Mutating an antibody Fv against a WYL domain-containing protein

The target is a WYL domain-containing protein from the Bacteroidota/Chlorobiota group: MKSDILTKAIRNRNRIRFYYSTRQMVIDPYLISIDPDGRKTIYGKINNSDVVERFEFKKIYNIKVLDNENFAPRFLNAARFS

The starting Fv, numbered sequentially along each chain: VH: QVQLVQSGAEVKKPGSSVKVSCKASGYTITSDFMHWVRQAPGQGLEWIGYINPKRGKAEYNQNFKDKATITADESTNTAYMELSSLRSEDTAFYFCAREFHALNYWGQGTTVTVSS VL: DIQLTQSPSSLSASVGDRVTMSCKSSQSLDSEEHGTELVAWYQQKPGKAPKLLIYWADLLESGVPSRFSGSGSGTDFTLTISSLQPEDIATYYCHQSQGLPTFGGGTKLEIK

The predicted pose of the binder on its target:
Amino acid sequence: MKSDILTKAIRNRNRIRFYYSTRQMVIDPYLISIDPDGRKTIYGKINNSDVVERFEFKKIYNIKVLDNENFAPRFLNAARFS
Amino acid sequence: QVQLVQSGAEVKKPGSSVKVSCKASGYTITSDFMHWVRQAPGQGLEWIGYINPKRGKAEYNQNFKDKATITADESTNTAYMELSSLRSEDTAFYFCAREFHALNYWGQGTTVTVSS
Amino acid sequence: DIQLTQSPSSLSASVGDRVTMSCKSSQSLDSEEHGTELVAWYQQKPGKAPKLLIYWADLLESGVPSRFSGSGSGTDFTLTISSLQPEDIATYYCHQSQGLPTFGGGTKLEIK
Repeated sequence: MKSDILTKAIRNRNRIRFYYSTRQMVIDPYLISIDPDGRKTIYGKINNSDVVERFEFKKIYNIKVLDNENFAPRFLNAARFS
Repeated sequence: QVQLVQSGAEVKKPGSSVKVSCKASGYTITSDFMHWVRQAPGQGLEWIGYINPKRGKAEYNQNFKDKATITADESTNTAYMELSSLRSEDTAFYFCAREFHALNYWGQGTTVTVSS
Repeated sequence: DIQLTQSPSSLSASVGDRVTMSCKSSQSLDSEEHGTELVAWYQQKPGKAPKLLIYWADLLESGVPSRFSGSGSGTDFTLTISSLQPEDIATYYCHQSQGLPTFGGGTKLEIK
């Protein structure tokens, strides 16, 4: 599992699908950071929720970037991404 | 529901110290960083420092390294900030704030007044 | 240390106006490690604690009116109120946590 894949998905506003424990998750990923335990974490939103959730990087497996499913873009200059 | 309740207003003489508490409810303080922010009367917000309550490690604004000591007590779910060697310019509002994705919950503030 | 410069320091506008205010960082806040700029905007009314409006440069906090929006990248960030309401009278602070946290100096918003 590569953090480069996640960083690219965040920058491109791609949704991701992955397994977390026994559950399949689809999230809009926004941020990679470190929690108070020193663990790498991903912050994102589940299923169009406006509530931010946090996921441990090491518990994520089988990440798939959903290239044709973009979540709402930031109000950023489009030239930044073209 | 997350709530941060701070200790009451303090009036102190120059040279003394004060310890402000910030009691959390609705979550366990070791799950997130806790920040302290100062606001002198009529002035802007100034970041003092934060603590990683899980590890008991604090980081400080350079201007406060010899002034503030930030601690946490998991057993009482409470964070603390102690200000030492108080001077009149330490008169301010002092806020605690929980960081999750940003400083999304704030205490009500504690007024510290330093006067002779 | 990363310095945030807000402009203008004060601003006067009429109800219904589109209001913008600026926050400029002394260093780029773009981050390959995090994937987003760690910039937030806070509203503070007299005698009250600050309230989070915008996080990660352009995301609206839950429960905040949609007339508030954030934009910008790198060193230049903007808070916009699309149609000013009387209850929006406050001081607004930008904040970064890319490095050691710092606040901007604030923009005081008043009604004409």

Every structure and outcome here is a computed prediction, and none comes from an experiment.

We begin with L to N at VL position 59, in CDR-L2, and the prediction is better binding than the starting design. Leucine simply rests against the target's Y30. Asparagine keeps that contact and adds hydrogen bonds to Y30 and to the target's K45, so a small amide seems to make better use of these polar neighbours. Elsewhere, VH K54 reaches the target's P36, while VL E37 loses its salt bridge to R80. This design becomes the incumbent, our best so far.

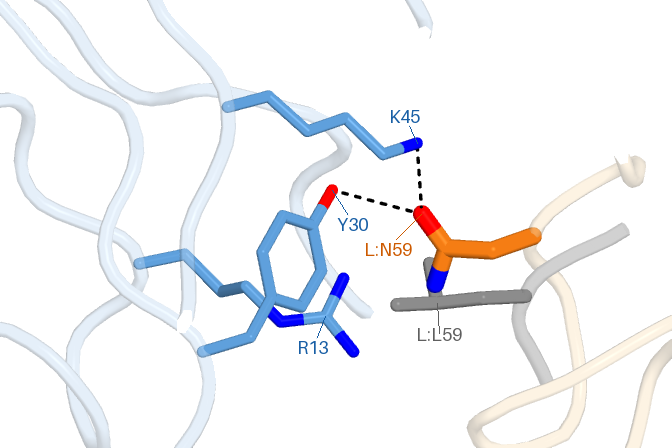
L to N at VL position 59 beside target R13, Y30 and K45, with the old side chain gray, the new one orange and target residues blue. Dashes in these pictures mark polar contacts in a single prediction; the description keeps to bonds found in a majority of the models.

With S to R at VL position 62, the predicted hold on the target is essentially unchanged. Serine only grazes the target's D50 and V51, whereas arginine lies against both and forms a salt bridge with D50. Perhaps the cost of ordering and desolvating a long, charged side chain cancels the gain. We keep the incumbent.

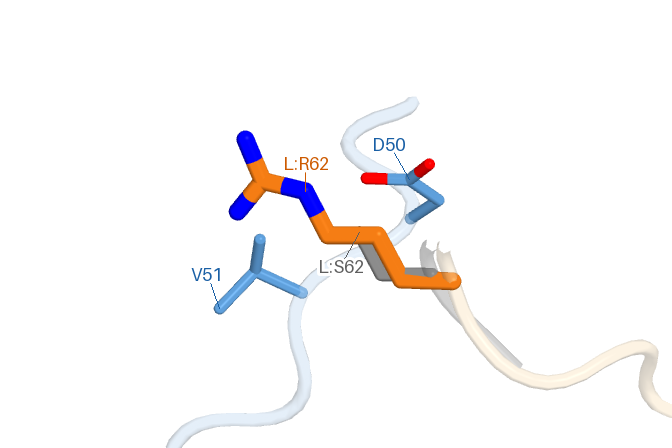
S to R at VL position 62, with target D50 and V51.

Relative to the incumbent, D to G at VH position 32 makes the predicted interaction far weaker. This CDR-H1 aspartate forms a salt bridge with the target's R54, and with glycine the complex can no longer be modelled reliably. Losing the charge pair is a likely cause, and glycine may also loosen the loop. The aspartate stays.

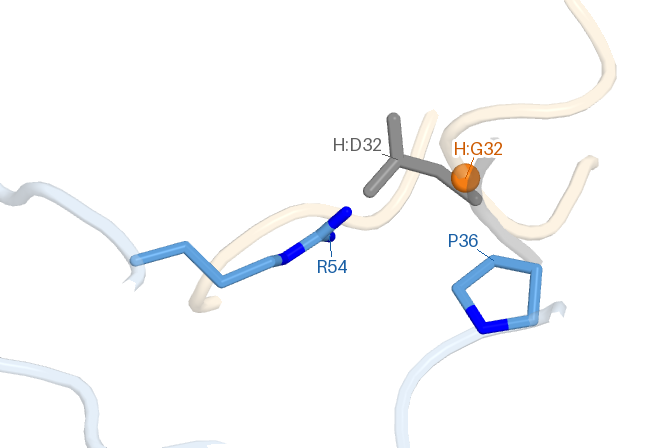
D to G at VH position 32, with target P36 and R54.

Next door, swapping F to Y at VH position 33 should leave an equally good binder, by prediction. Either ring sits against the target's P36, and the added hydroxyl finds no evident partner. We stay with phenylalanine.

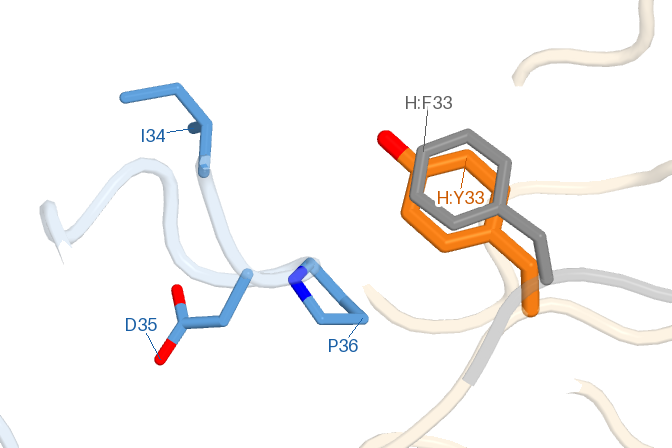
F to Y at VH position 33, with target I34, D35 and P36.

In round five the mutation is N to G at VL position 59, and the computed verdict is worse. Glycine gives up the hydrogen bonds to the target's Y30 and K45 and only brushes Y30. New contacts from VH F100 to the target's E53 and from VL S62 to D50 apparently cannot compensate, so asparagine remains.

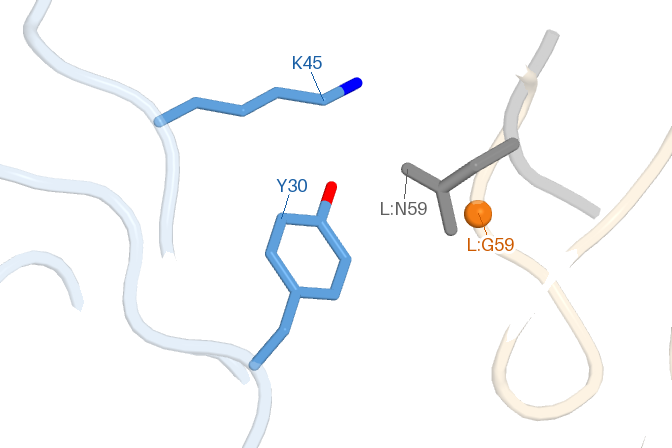
N to G at VL position 59, with target Y30 and K45.

With G to P at VL position 35, in CDR-L1, the modelled hold tightens. Glycine makes only glancing contact with the target's I10, Y30 and R74, while proline settles against the helical residues T7, I10 and R11. Its ring supplies nonpolar surface and probably stiffens the loop as well. VL T36 gains a hydrogen bond to the backbone of the target's Y30 and VL S62 gains one to D50, though VL H34 comes away from L31. This is our new incumbent.

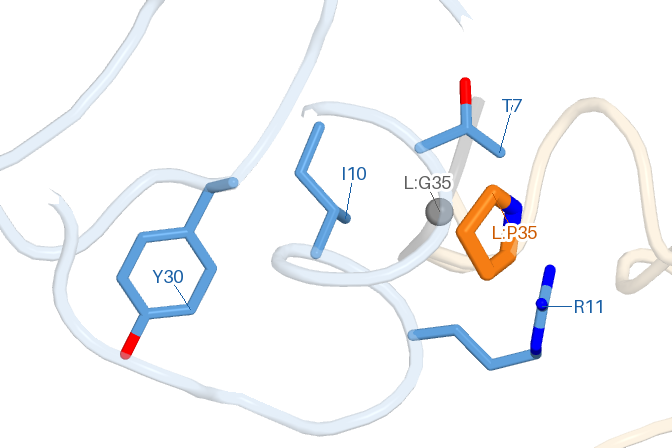
G to P at VL position 35, with target T7, I10, R11 and Y30.

Now take S to Y at VH position 31 together with S to H at VL position 62, which make the predicted interaction far weaker. In the incumbent, VH S31 makes a backbone hydrogen bond to the target's R54, and VL S62 bonds to D50. The mutant yields no trustworthy structure. Either ring could crowd its site, but we cannot separate their effects, and we discard both.

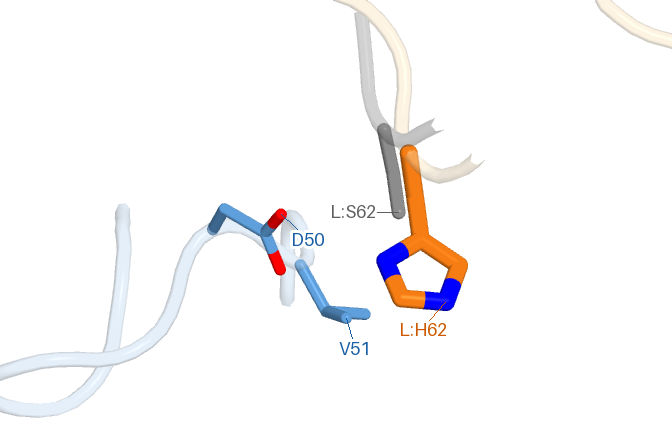
S to H at VL position 62, with target D50 and V51.

Swapping in E to R at VH position 99 along with S to R at VL position 62 gives a predicted stronger binder. The CDR-H3 glutamate has no lasting target contact, and its replacement just skims the target's L31 and S33. VL R62 trades serine's hydrogen bond to the target's D50 for packing against D50 and V51, and VH F33 now meets D35. It is tempting to credit VH R99, since VL R62 alone made no difference in round two. But that was before VL P35 arrived, and VH R99 is never tested alone. The pair enters the incumbent together.

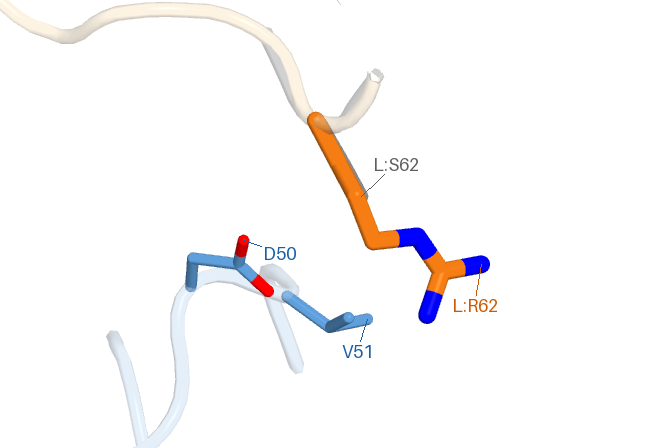
S to R at VL position 62, with target D50 and V51.

For Y to S at VL position 55, a framework site, the prediction comes back worse. Tyrosine hydrogen-bonds to the target's K45 and packs against K45 and V52, and serine appears too short to do either. The effects spread: VL N59 loses the target's Y30, VH S31 loses R54, and VH R98 ends up near the like-charged R54. Although VH F100 and H101 gain contacts with the target's Y43, tyrosine stays.

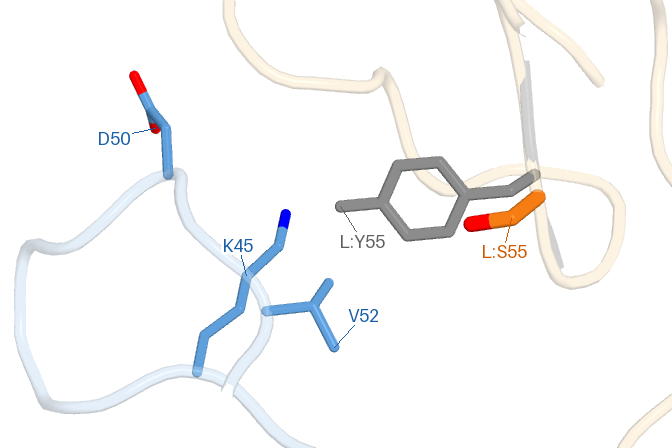
Y to S at VL position 55, with target K45, D50 and V52.

With N to W at VL position 59, the predicted hold loosens sharply. Asparagine's bonds to the target's Y30 and K45 give way to a complex too uncertain to interpret. Tryptophan may simply be too bulky. Taken with leucine and glycine, this suggests a site that prefers modest size and hydrogen bonding, and we keep asparagine.

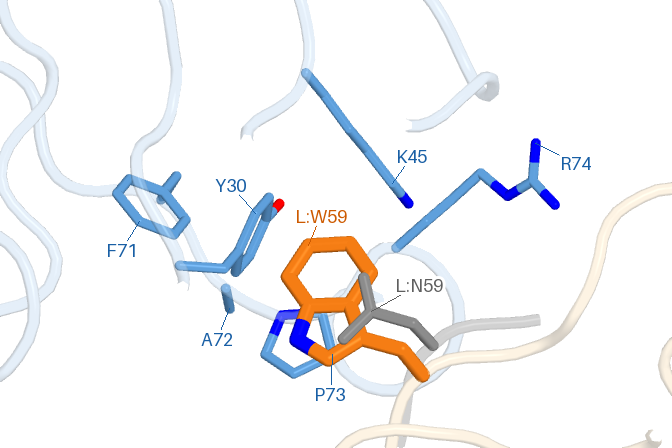
N to W at VL position 59, with target Y30, K45 and the stretch from F71 to R74.

Against the incumbent, P to D at VL position 35 weakens the predicted interaction. Aspartate makes a backbone hydrogen bond to the target's R74 but abandons T7, I10 and R11, and VL Y55 loses its bond to K45. As with glycine, the helix contact seems to be what is missing. Proline stays.

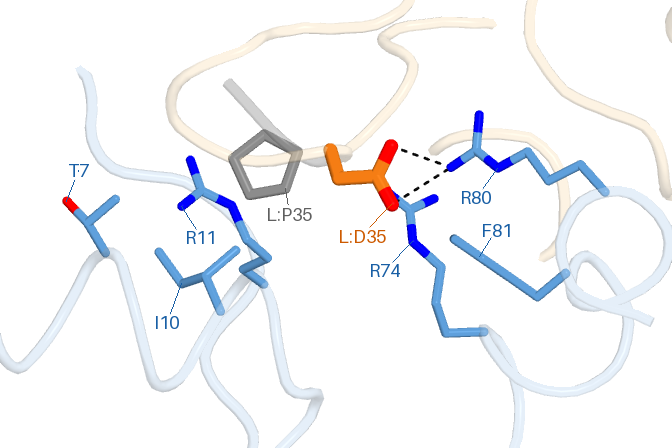
P to D at VL position 35, with target T7, I10, R11, R74 and R80.

Swapping H to I at VH position 101 and T to L at VL position 36 leaves a much weaker binder in the computation. The histidine had rested on the target's V52, and the threonine had bonded to the backbone of Y30. Leucine has no hydroxyl to offer, but with two mutations and no dependable structure we cannot assign blame. Neither is kept.

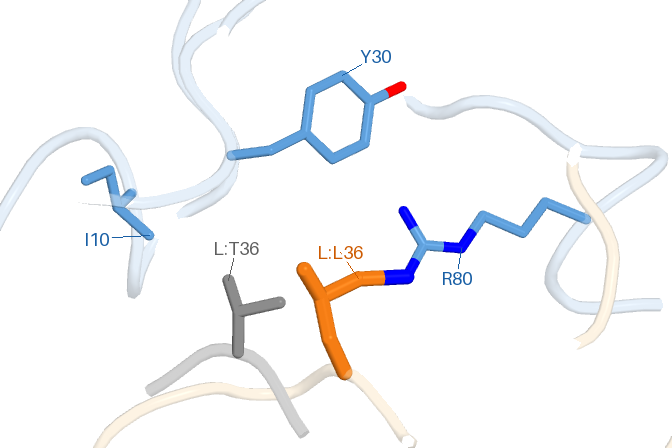
T to L at VL position 36, with target I10, Y30 and R80.

Round thirteen tries A to D at VL position 57, and the predicted result is far worse. Alanine makes no steady contact, while aspartate gains a salt bridge with the target's R74. Look at what goes, however: VL Y55 loses both its hydrogen bond and its packing with the target's K45, and VL E32 loses its backbone bond to R11. The new charge plausibly disturbs the surrounding loops, so we retain alanine.

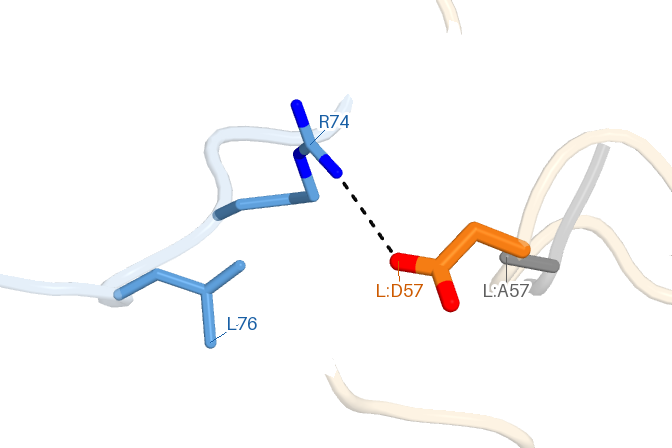
A to D at VL position 57, with target R74 and L76.

With D to E at VL position 30, the modelled hold stays about the same. Aspartate pairs with the target's R80, and the longer glutamate pairs with R11 instead. That looks like an even exchange, and the incumbent stands.

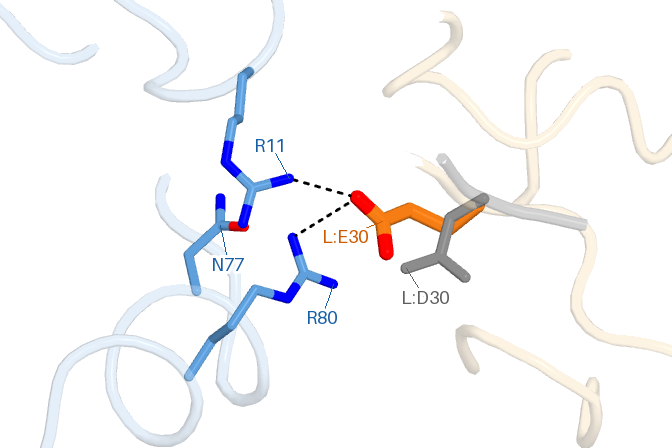
D to E at VL position 30, with target R11, N77 and R80.

Compared with the incumbent, A to G at VL position 57 makes the predicted interaction neither stronger nor weaker. Neither residue steadily engages the target, which suggests that aspartate's trouble lay in its added charge or bulk. We keep alanine.

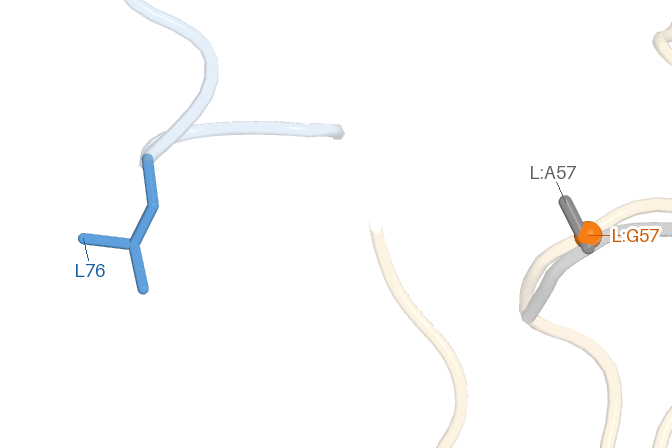
A to G at VL position 57, with target L76.

Swapping in D to A at VH position 32 and F to W at VH position 100 produces a predicted weaker binder. Alanine forfeits the salt bridge to the target's R54 and scarcely reaches P36. Tryptophan preserves phenylalanine's packing on the target's Y43, V52 and R54 and adds a hydrogen bond to the V52 backbone, while VH F33 loses D35. Round three makes the missing aspartate a suspect, but tryptophan's own effect is unknown. Both are dropped.

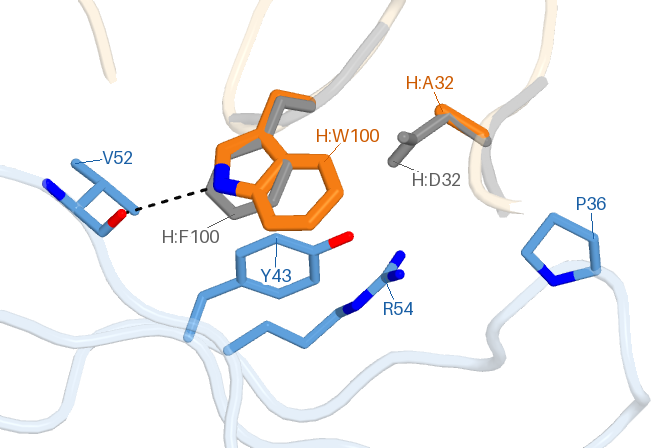
D to A at VH position 32 and F to W at VH position 100, with target P36, Y43, V52 and R54.

That leaves the round eight design as the overall best, with a confidently modelled interface and predicted binding far better than the start. It carries E to R at VH position 99, and in VL, G to P at 35, L to N at 59 and S to R at 62.

Its sequences are: VH: QVQLVQSGAEVKKPGSSVKVSCKASGYTITSDFMHWVRQAPGQGLEWIGYINPKRGKAEYNQNFKDKATITADESTNTAYMELSSLRSEDTAFYFCARRFHALNYWGQGTTVTVSS VL: DIQLTQSPSSLSASVGDRVTMSCKSSQSLDSEEHPTELVAWYQQKPGKAPKLLIYWADNLERGVPSRFSGSGSGTDFTLTISSLQPEDIATYYCHQSQGLPTFGGGTKLEIK

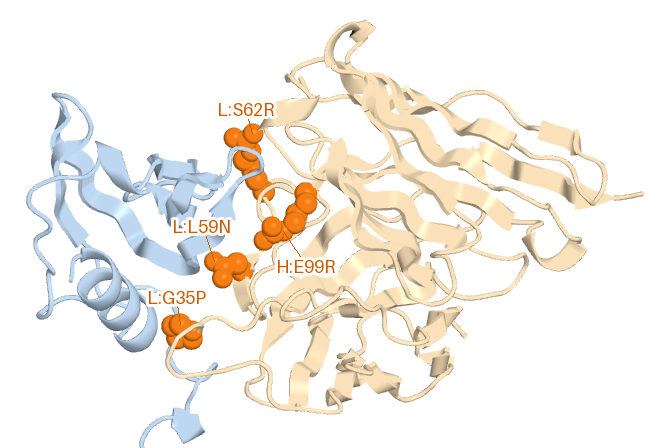
The whole final complex, with the target pale blue, the binder pale orange and side chains that differ from the start as orange spheres.

So what does this target want? The predictions favor an acid at VH 32 facing the target's R54, a small amide at VL 59 bonding to Y30 and K45, tyrosine at VL 55 covering K45 and V52, and proline at VL 35 against the helix bearing T7, I10 and R11. Aromatic rings fill out the modelled interface, with VH F100 and VL W56 over the target's Y43 and V52, and either phenylalanine or tyrosine at VH 33 on P36. Either acid serves at VL 30, and the arginines at VH 99 and VL 62 are favored as a pair.

The predictions argue against removing the VH 32 acid, shrinking VL 55, putting glycine or tryptophan at VL 59, and placing aspartate at VL 35 or 57. They favor keeping VL 57 small and neutral, and valuing a new salt bridge only when the contacts around it survive.